Shaping a minibinder for a putative sterol carrier protein

A helical phenylalanine, with a methionine beside it, marks this site on a putative sterol carrier protein from Pseudogracilibacillus. All structures here are models, so every effect on binding is a prediction.

Target: MDIDRMPLNEIWQEIDRKANEQPILLKDMNATYSFTITGNDEGTYGLTFSDGIATVIDGGINDADCSLTMSVDNFRKLLQGNLNSATAFMTGRLKVKGNIGLALKLENLLKKYSL

Starting minibinder: SPGGPYAEARLRFPSGRTIDDEGSGPYEILPEEREAELVLRQRMDGVEREYEQPVAVEQLREVIDMYREAAEEFPEEMREPYRRFVDAVERALQ

Structure prediction before any mutation:
Amino acid sequence: MDIDRMPLNEIWQEIDRKANEQPILLKDMNATYSFTITGNDEGTYGLTFSDGIATVIDGGINDADCSLTMSVDNFRKLLQGNLNSATAFMTGRLKVKGNIGLALKLENLLKKYSL
Amino acid sequence: SPGGPYAEARLRFPSGRTIDDEGSGPYEILPEEREAELVLRQRMDGVEREYEQPVAVEQLREVIDMYREAAEEFPEEMREPYRRFVDAVERALQ
Repeated sequence: MDIDRMPLNEIWQEIDRKANEQPILLKDMNATYSFTITGNDEGTYGLTFSDGIATVIDGGINDADCSLTMSVDNFRKLLQGNLNSATAFMTGRLKVKGNIGLALKLENLLKKYSL
Repeated sequence: SPGGPYAEARLRFPSGRTIDDEGSGPYEILPEEREAELVLRQRMDGVEREYEQPVAVEQLREVIDMYREAAEEFPEEMREPYRRFVDAVERALQ
């Protein structure tokens, strides 16, 4: 998958397809995330983990456990395992509302996928 | 330090009270203080930035852990102010 050249909506379609290919990776995930993606390709998306299943929700999730705001370029880096969430948080490139620890948990999960 | 990397960090409460990296105690979080803002001013790679990040007081342990994990990614001039801030918040949590 060539994330650097994919439109945001297609990236999320691929996340929806690939997230459930390895259910064992999701066994310890039980959380809701909302993503506000900004920049030249923007949108709001939800990602829910429950019972070993990941679900993508177009338009986001109100009152998610962890709400993340980042540029589309930084979102691509996150998916590729090329964004250090702690550094991004400290530099304002990643804004978090809600459970901040869930951002780190998501980063660790994403490193296990080939995106 | 003019022109070089620097960092300033503080935790600001709705009352205007702060906990910061300059060590002006007392270090405590009051019972009514449930929410705060993490306020950062920094210069890194020649870029000066200030931002505010809302944080719940109950999440502060995770915030200071994130700072400690990221510390080696920053220029040396930023590490000591961040370390002092983290230590101040940790003392306040005890």

Each candidate is compared with the reference, the best design so far. Swaps are in the binder, and target residues are marked as such.

1. Q: Strand residue Q53 lies against target F89 and V96 and hydrogen-bonds to the latter's backbone. What does Q53S do? A: It is predicted to diminish binding and is dropped. No reliable pose emerges; serine may be too short to replace glutamine in this setting.

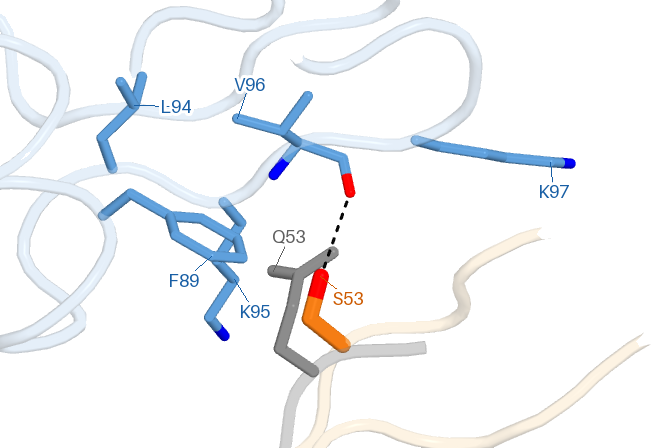
Q53S near target F89 and V96, with the old side chain gray, the new one orange and the target blue. Only one of the repeated predictions is pictured each time, with dashes for its possible hydrogen bonds; some don't hold up in repeat predictions, and the text doesn't count them.

2. Q: What about Y51R/P54A/Y67Q/A70V? Y51 hydrogen-bonds to the target backbone from F89 to G92, P54 grazes target V96, and helical Y67 and A70 cover target F89/M90 and A86/T87, respectively. A: Computed binding goes down sharply, so the start remains the reference. The placement is uncertain, though losing both aromatic rings is a plausible cause.

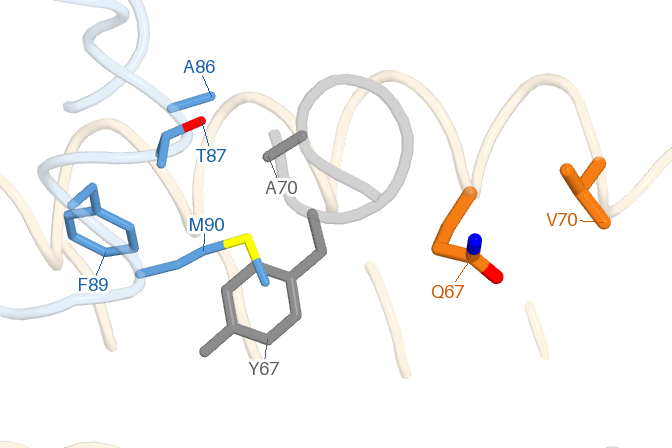
Y67Q/A70V, laid onto the earlier pose, beside target A86, T87, F89 and M90.

3. Q: How does M44E/Y51T/Q59M/Y67F fare? M44 brushes target T91, Q59 meets target N99, and the tyrosines sit as before. A: The modelled interaction gets stronger, making this the reference. E44 has no lasting contact, T51 skims target G92, M59 keeps target N99, and F67 rests on target M90. Tyrosine 51's hydrogen bonds appear dispensable, but these contacts don't explain the gain.

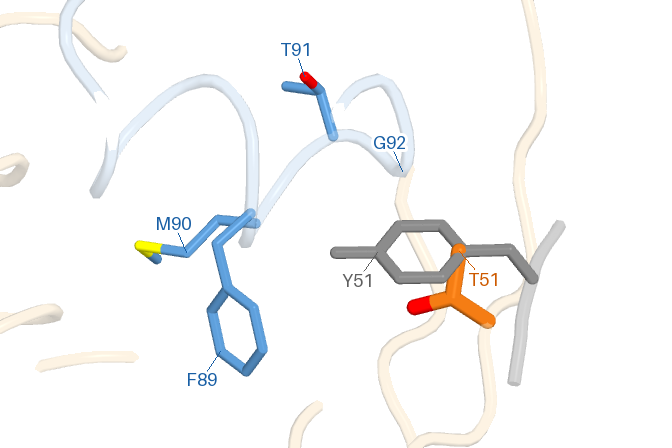
Y51T beside target F89, M90, T91 and G92.

4. Q: L40, F67 and loop residue F74 all touch target M90, with F74 also reaching target T91. What follows from L40Y/F67L/F74T? A: Computed binding falls steeply, and the swaps are discarded. There is no trustworthy pose, but together they may disrupt the greasy pocket around the methionine.

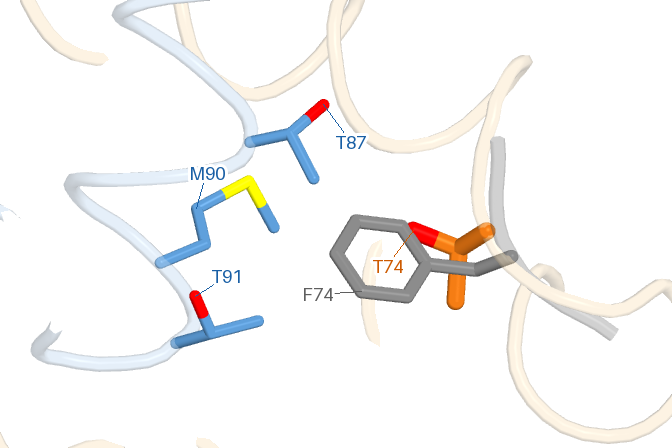
F74T, laid onto the earlier pose, near target T87, M90 and T91.

5. Q: Helical E69 only grazes target N84 and A86. Does E69D matter? A: It is predicted to diminish binding, so E69 stays. D69 still brushes target N84, and such faint contacts explain little. Aspartate's poorer fit in helices may contribute.

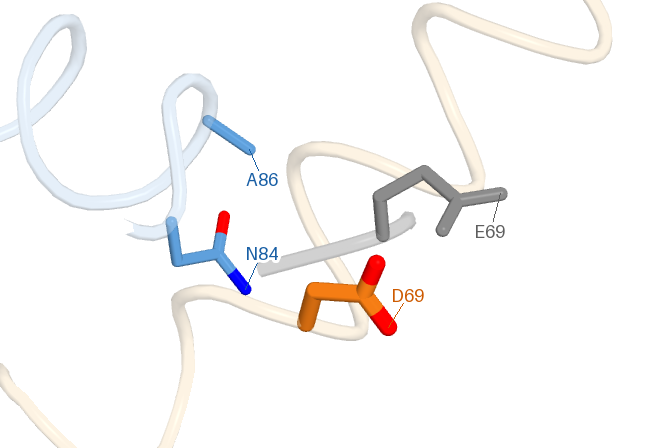
E69D beside target N84 and A86.

6. Q: Strand residue L40 leans on target M90. What comes of L40I? A: Computed binding goes up, and the swap joins the reference. I40 keeps that contact, while T51, Q53 and E62 settle against target G92, K95 and I100, respectively. Isoleucine's branching suits strands and may steady the sheet.

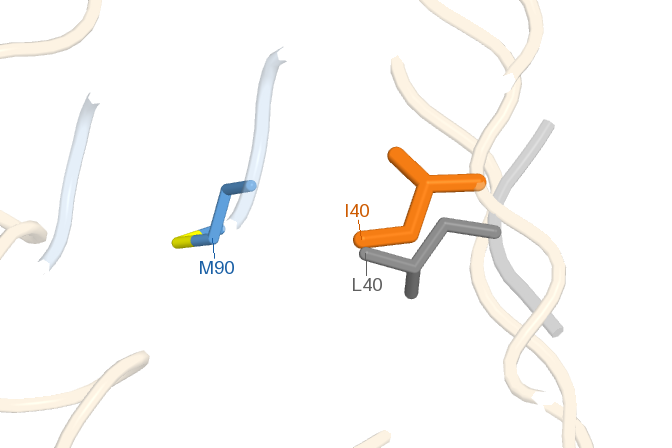
L40I next to target M90.

7. Q: What happens with T51N/Q53L/E62L? T51 touches target G92, Q53 hydrogen-bonds to the backbone of target F89 and V96, and E62 meets target I100 and G101. A: The modelled interaction gets much weaker, and the reference holds. The binder shifts: N51 reaches target F89, L53 target F89, V96 and I100, and L62 target L104. L38 and M66 lose target F89, so the new packing may come at the expense of the old.

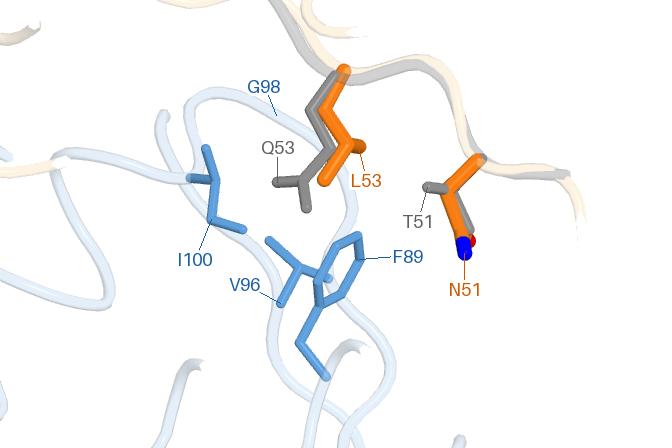
Q53L/T51N near target F89, V96 and I100, with the old binder laid onto the new pose.

8. Q: And Q53S/P54L/M66R? Q53 bonds as before, P54 skims target V96, and helical M66 contacts target A86, F89, I100 and L104. A: This set is predicted to boost binding and becomes the reference. In a shifted pose, S53 touches target F89 and V96, L54 forms backbone hydrogen bonds with target G98 and I100, and R66 lies on target L104, forming a salt bridge with target E107. Leucine supplies the backbone NH that proline lacks. These links may explain why Q53S, unfavorable alone earlier, fits here, though no swap can take sole credit.

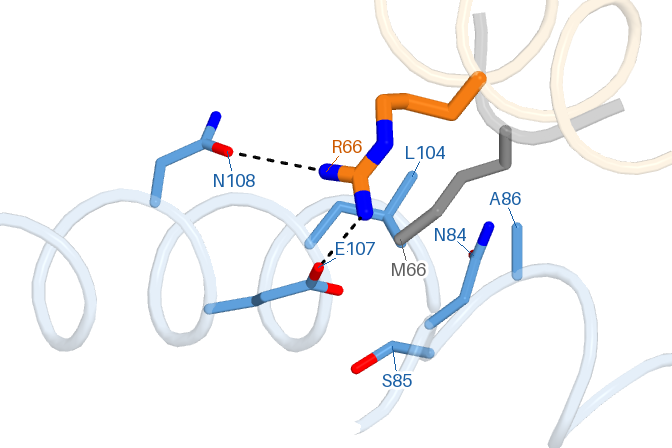
M66R near target L104 and E107, with the old binder laid onto the new pose.

9. Q: F67 now spans target A86, F89 and M90. What does F67L do alone? A: Computed binding is about unchanged, and F67 stays. L67 retains only target M90, suggesting that a smaller nonpolar side chain suffices.

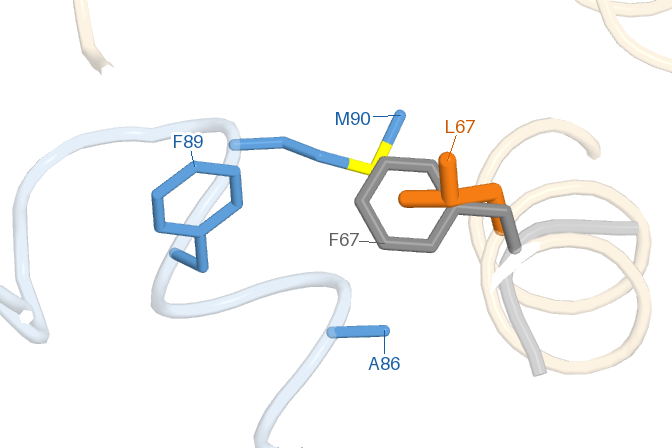
F67L facing target A86, F89 and M90.

10. Q: Helical E73 hydrogen-bonds to target N84 and T87. What if E73K reverses its charge? A: The modelled interaction holds roughly level, so the reference stands. K73 merely brushes target N84; those bonds probably add little.

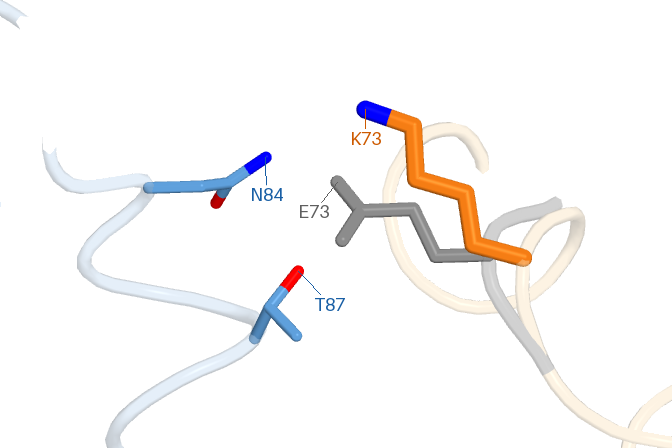
E73K beside target N84 and T87.

11. Q: How does S53L/M59E/E77Y do? S53 touches target F89 and V96, M59 covers target G101, L102 and K105, and E77 has no stable contact. A: Computed binding drops a long way, and none is kept. L53 adds target K97 and I100, E59 only skims target N99 and G101, and Y77 stays clear. Losing methionine's packing, or crowding at 53, could be responsible.

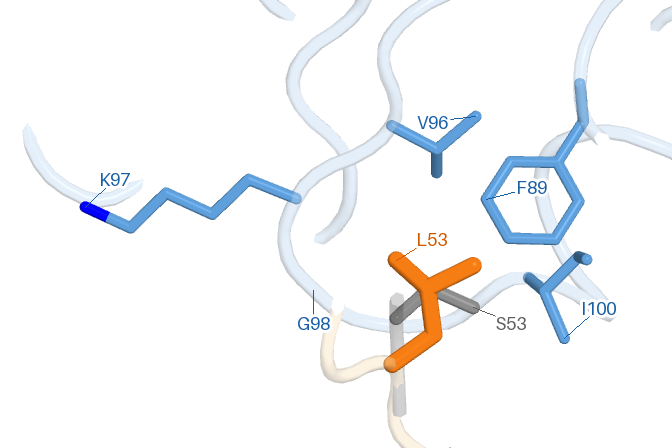
S53L among target F89, V96, K97 and I100.

12. Q: F67 sits against target A86, F89 and M90. What does the added hydroxyl of F67Y bring? A: It is predicted to diminish binding greatly, so phenylalanine remains. Y67 touches the same residues, but S53, L54 and M59 lose packing on target V96, G98 and L102, respectively, while S53 gains backbone hydrogen bonds. The hydroxyl may sit poorly in these nonpolar surroundings and nudge the binder.

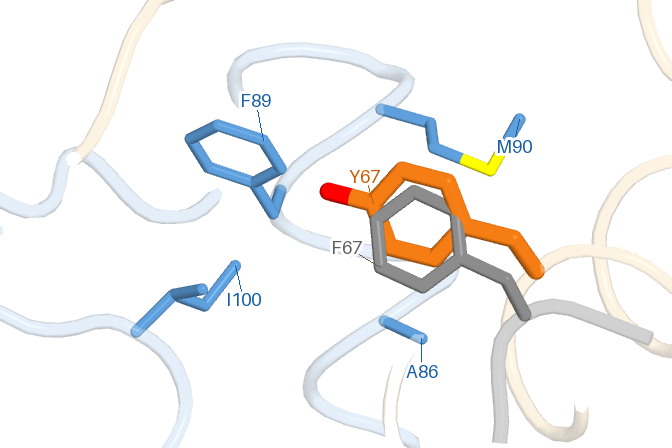
F67Y near target A86, F89, M90 and I100.

13. Q: What about R49T/V63L/A70L? Strand residue R49 grazes target T91, while helical V63 meets target I100 and L104, and A70 target A86 and T87. A: The modelled interaction gets far weaker, and the candidate is set aside. T49 rests on target T91 and L70 adds target N84, but L63 loses target I100 and F67 loses target F89. The bulkier leucines may prop the helix away.

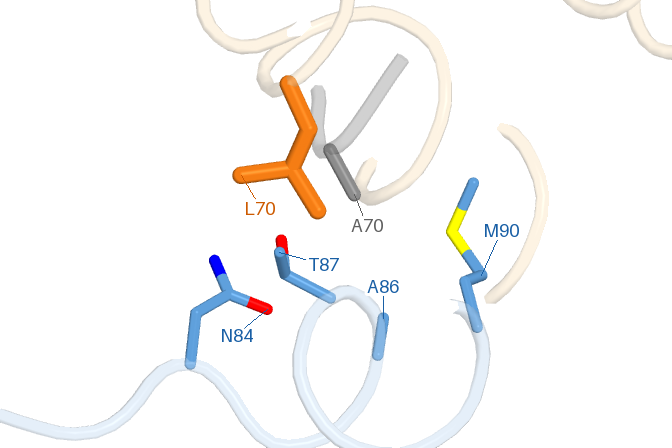
A70L beside target N84, A86 and T87.

14. Q: What results from Q42Y/S53I/R66D/P81N? Q42 brushes target M90 and T91, S53 touches target F89 and V96, R66 pairs with target E107, and P81 has no lasting contact. A: Computed binding goes down heavily, leaving the reference in place. No dependable pose appears; repulsion between D66 and target E107 is one possible cause.

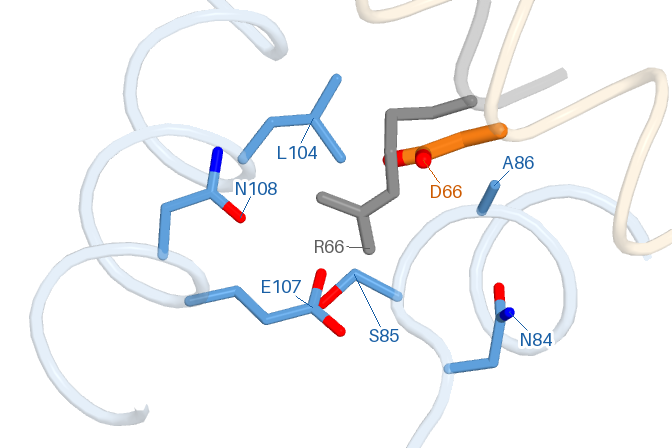
R66D near target L104 and E107.

15. Q: How does E52R/A56L/E73P compare? E52 skims target F89 and V96, A56 skims target N99, and E73 bonds to target N84 and T87. A: The modelled interaction gets weaker, so the swaps are left behind. R52 stays peripheral, L56 rests on target N99, and P73 loses contact. Since lysine is tolerated at 73, proline's strain on the helix is a likelier culprit than the lost bonds.

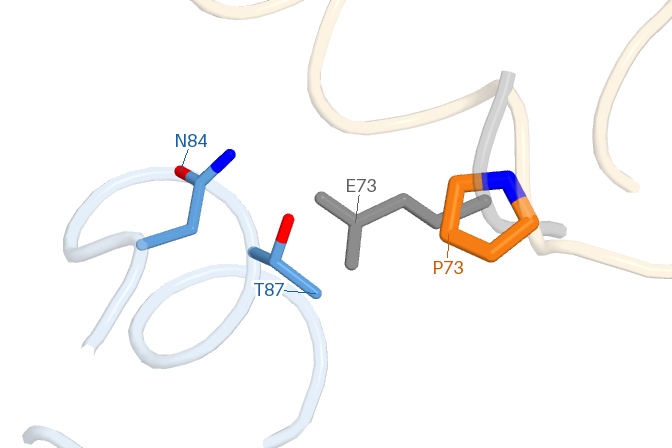
E73P beside target N84 and T87.

16. Q: T51Y/S53Q/L54P/I64V restores three starting residues; with what effect? T51 and S53 touch target F89, L54 bonds to target G98 and I100, and I64 makes no stable contact. A: Computed binding goes down markedly, and the reference is retained. Y51 hydrogen-bonds to the backbone of target F89 and M90, Q53 to that of target V96, and V64 stays clear. P54 loses the bond to target G98, and M59 loses target L102 and K105. The original strand residues seem ill suited to the shifted pose.

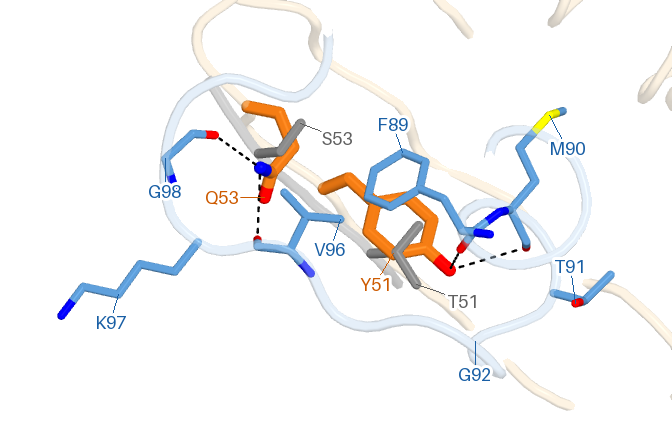
S53Q/T51Y near target F89, M90 and V96.

The best design is candidate 8, carrying L40I/M44E/Y51T/Q53S/P54L/Q59M/M66R/Y67F. It has a confidently modelled interface and is predicted to bind far better than the start.

Final sequence: SPGGPYAEARLRFPSGRTIDDEGSGPYEILPEEREAELVIRQREDGVERETESLVAVEMLREVIDRFREAAEEFPEEMREPYRRFVDAVERALQ

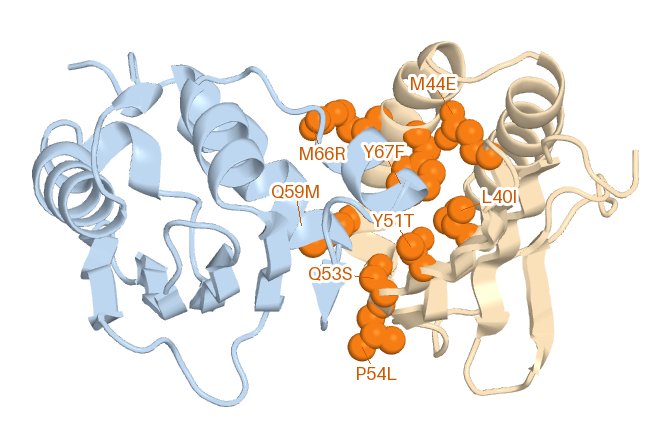
The final complex, with the target pale blue, the binder pale orange and side chains that differ from the start as orange spheres.

For this target, the predictions favor nonpolar cover for its F89 and M90, supplied by binder L38, F67, F74 and Y82, with I40 in the sheet. Leucine also serves at 67, whereas tyrosine is costly. On evidence from combined swaps, they favor small residues at binder 51 and 53, a backbone NH at 54 beside target G98, methionine at 59 against target L102 and K105, compact V63 and A70, and arginine at 66 facing target E107. The charge at binder 73 seems flexible. They disfavor aspartate at binder 69 and, less certainly, acids at 59 or 66, proline at 54 or 73, and branched hydrophobic residues at 53.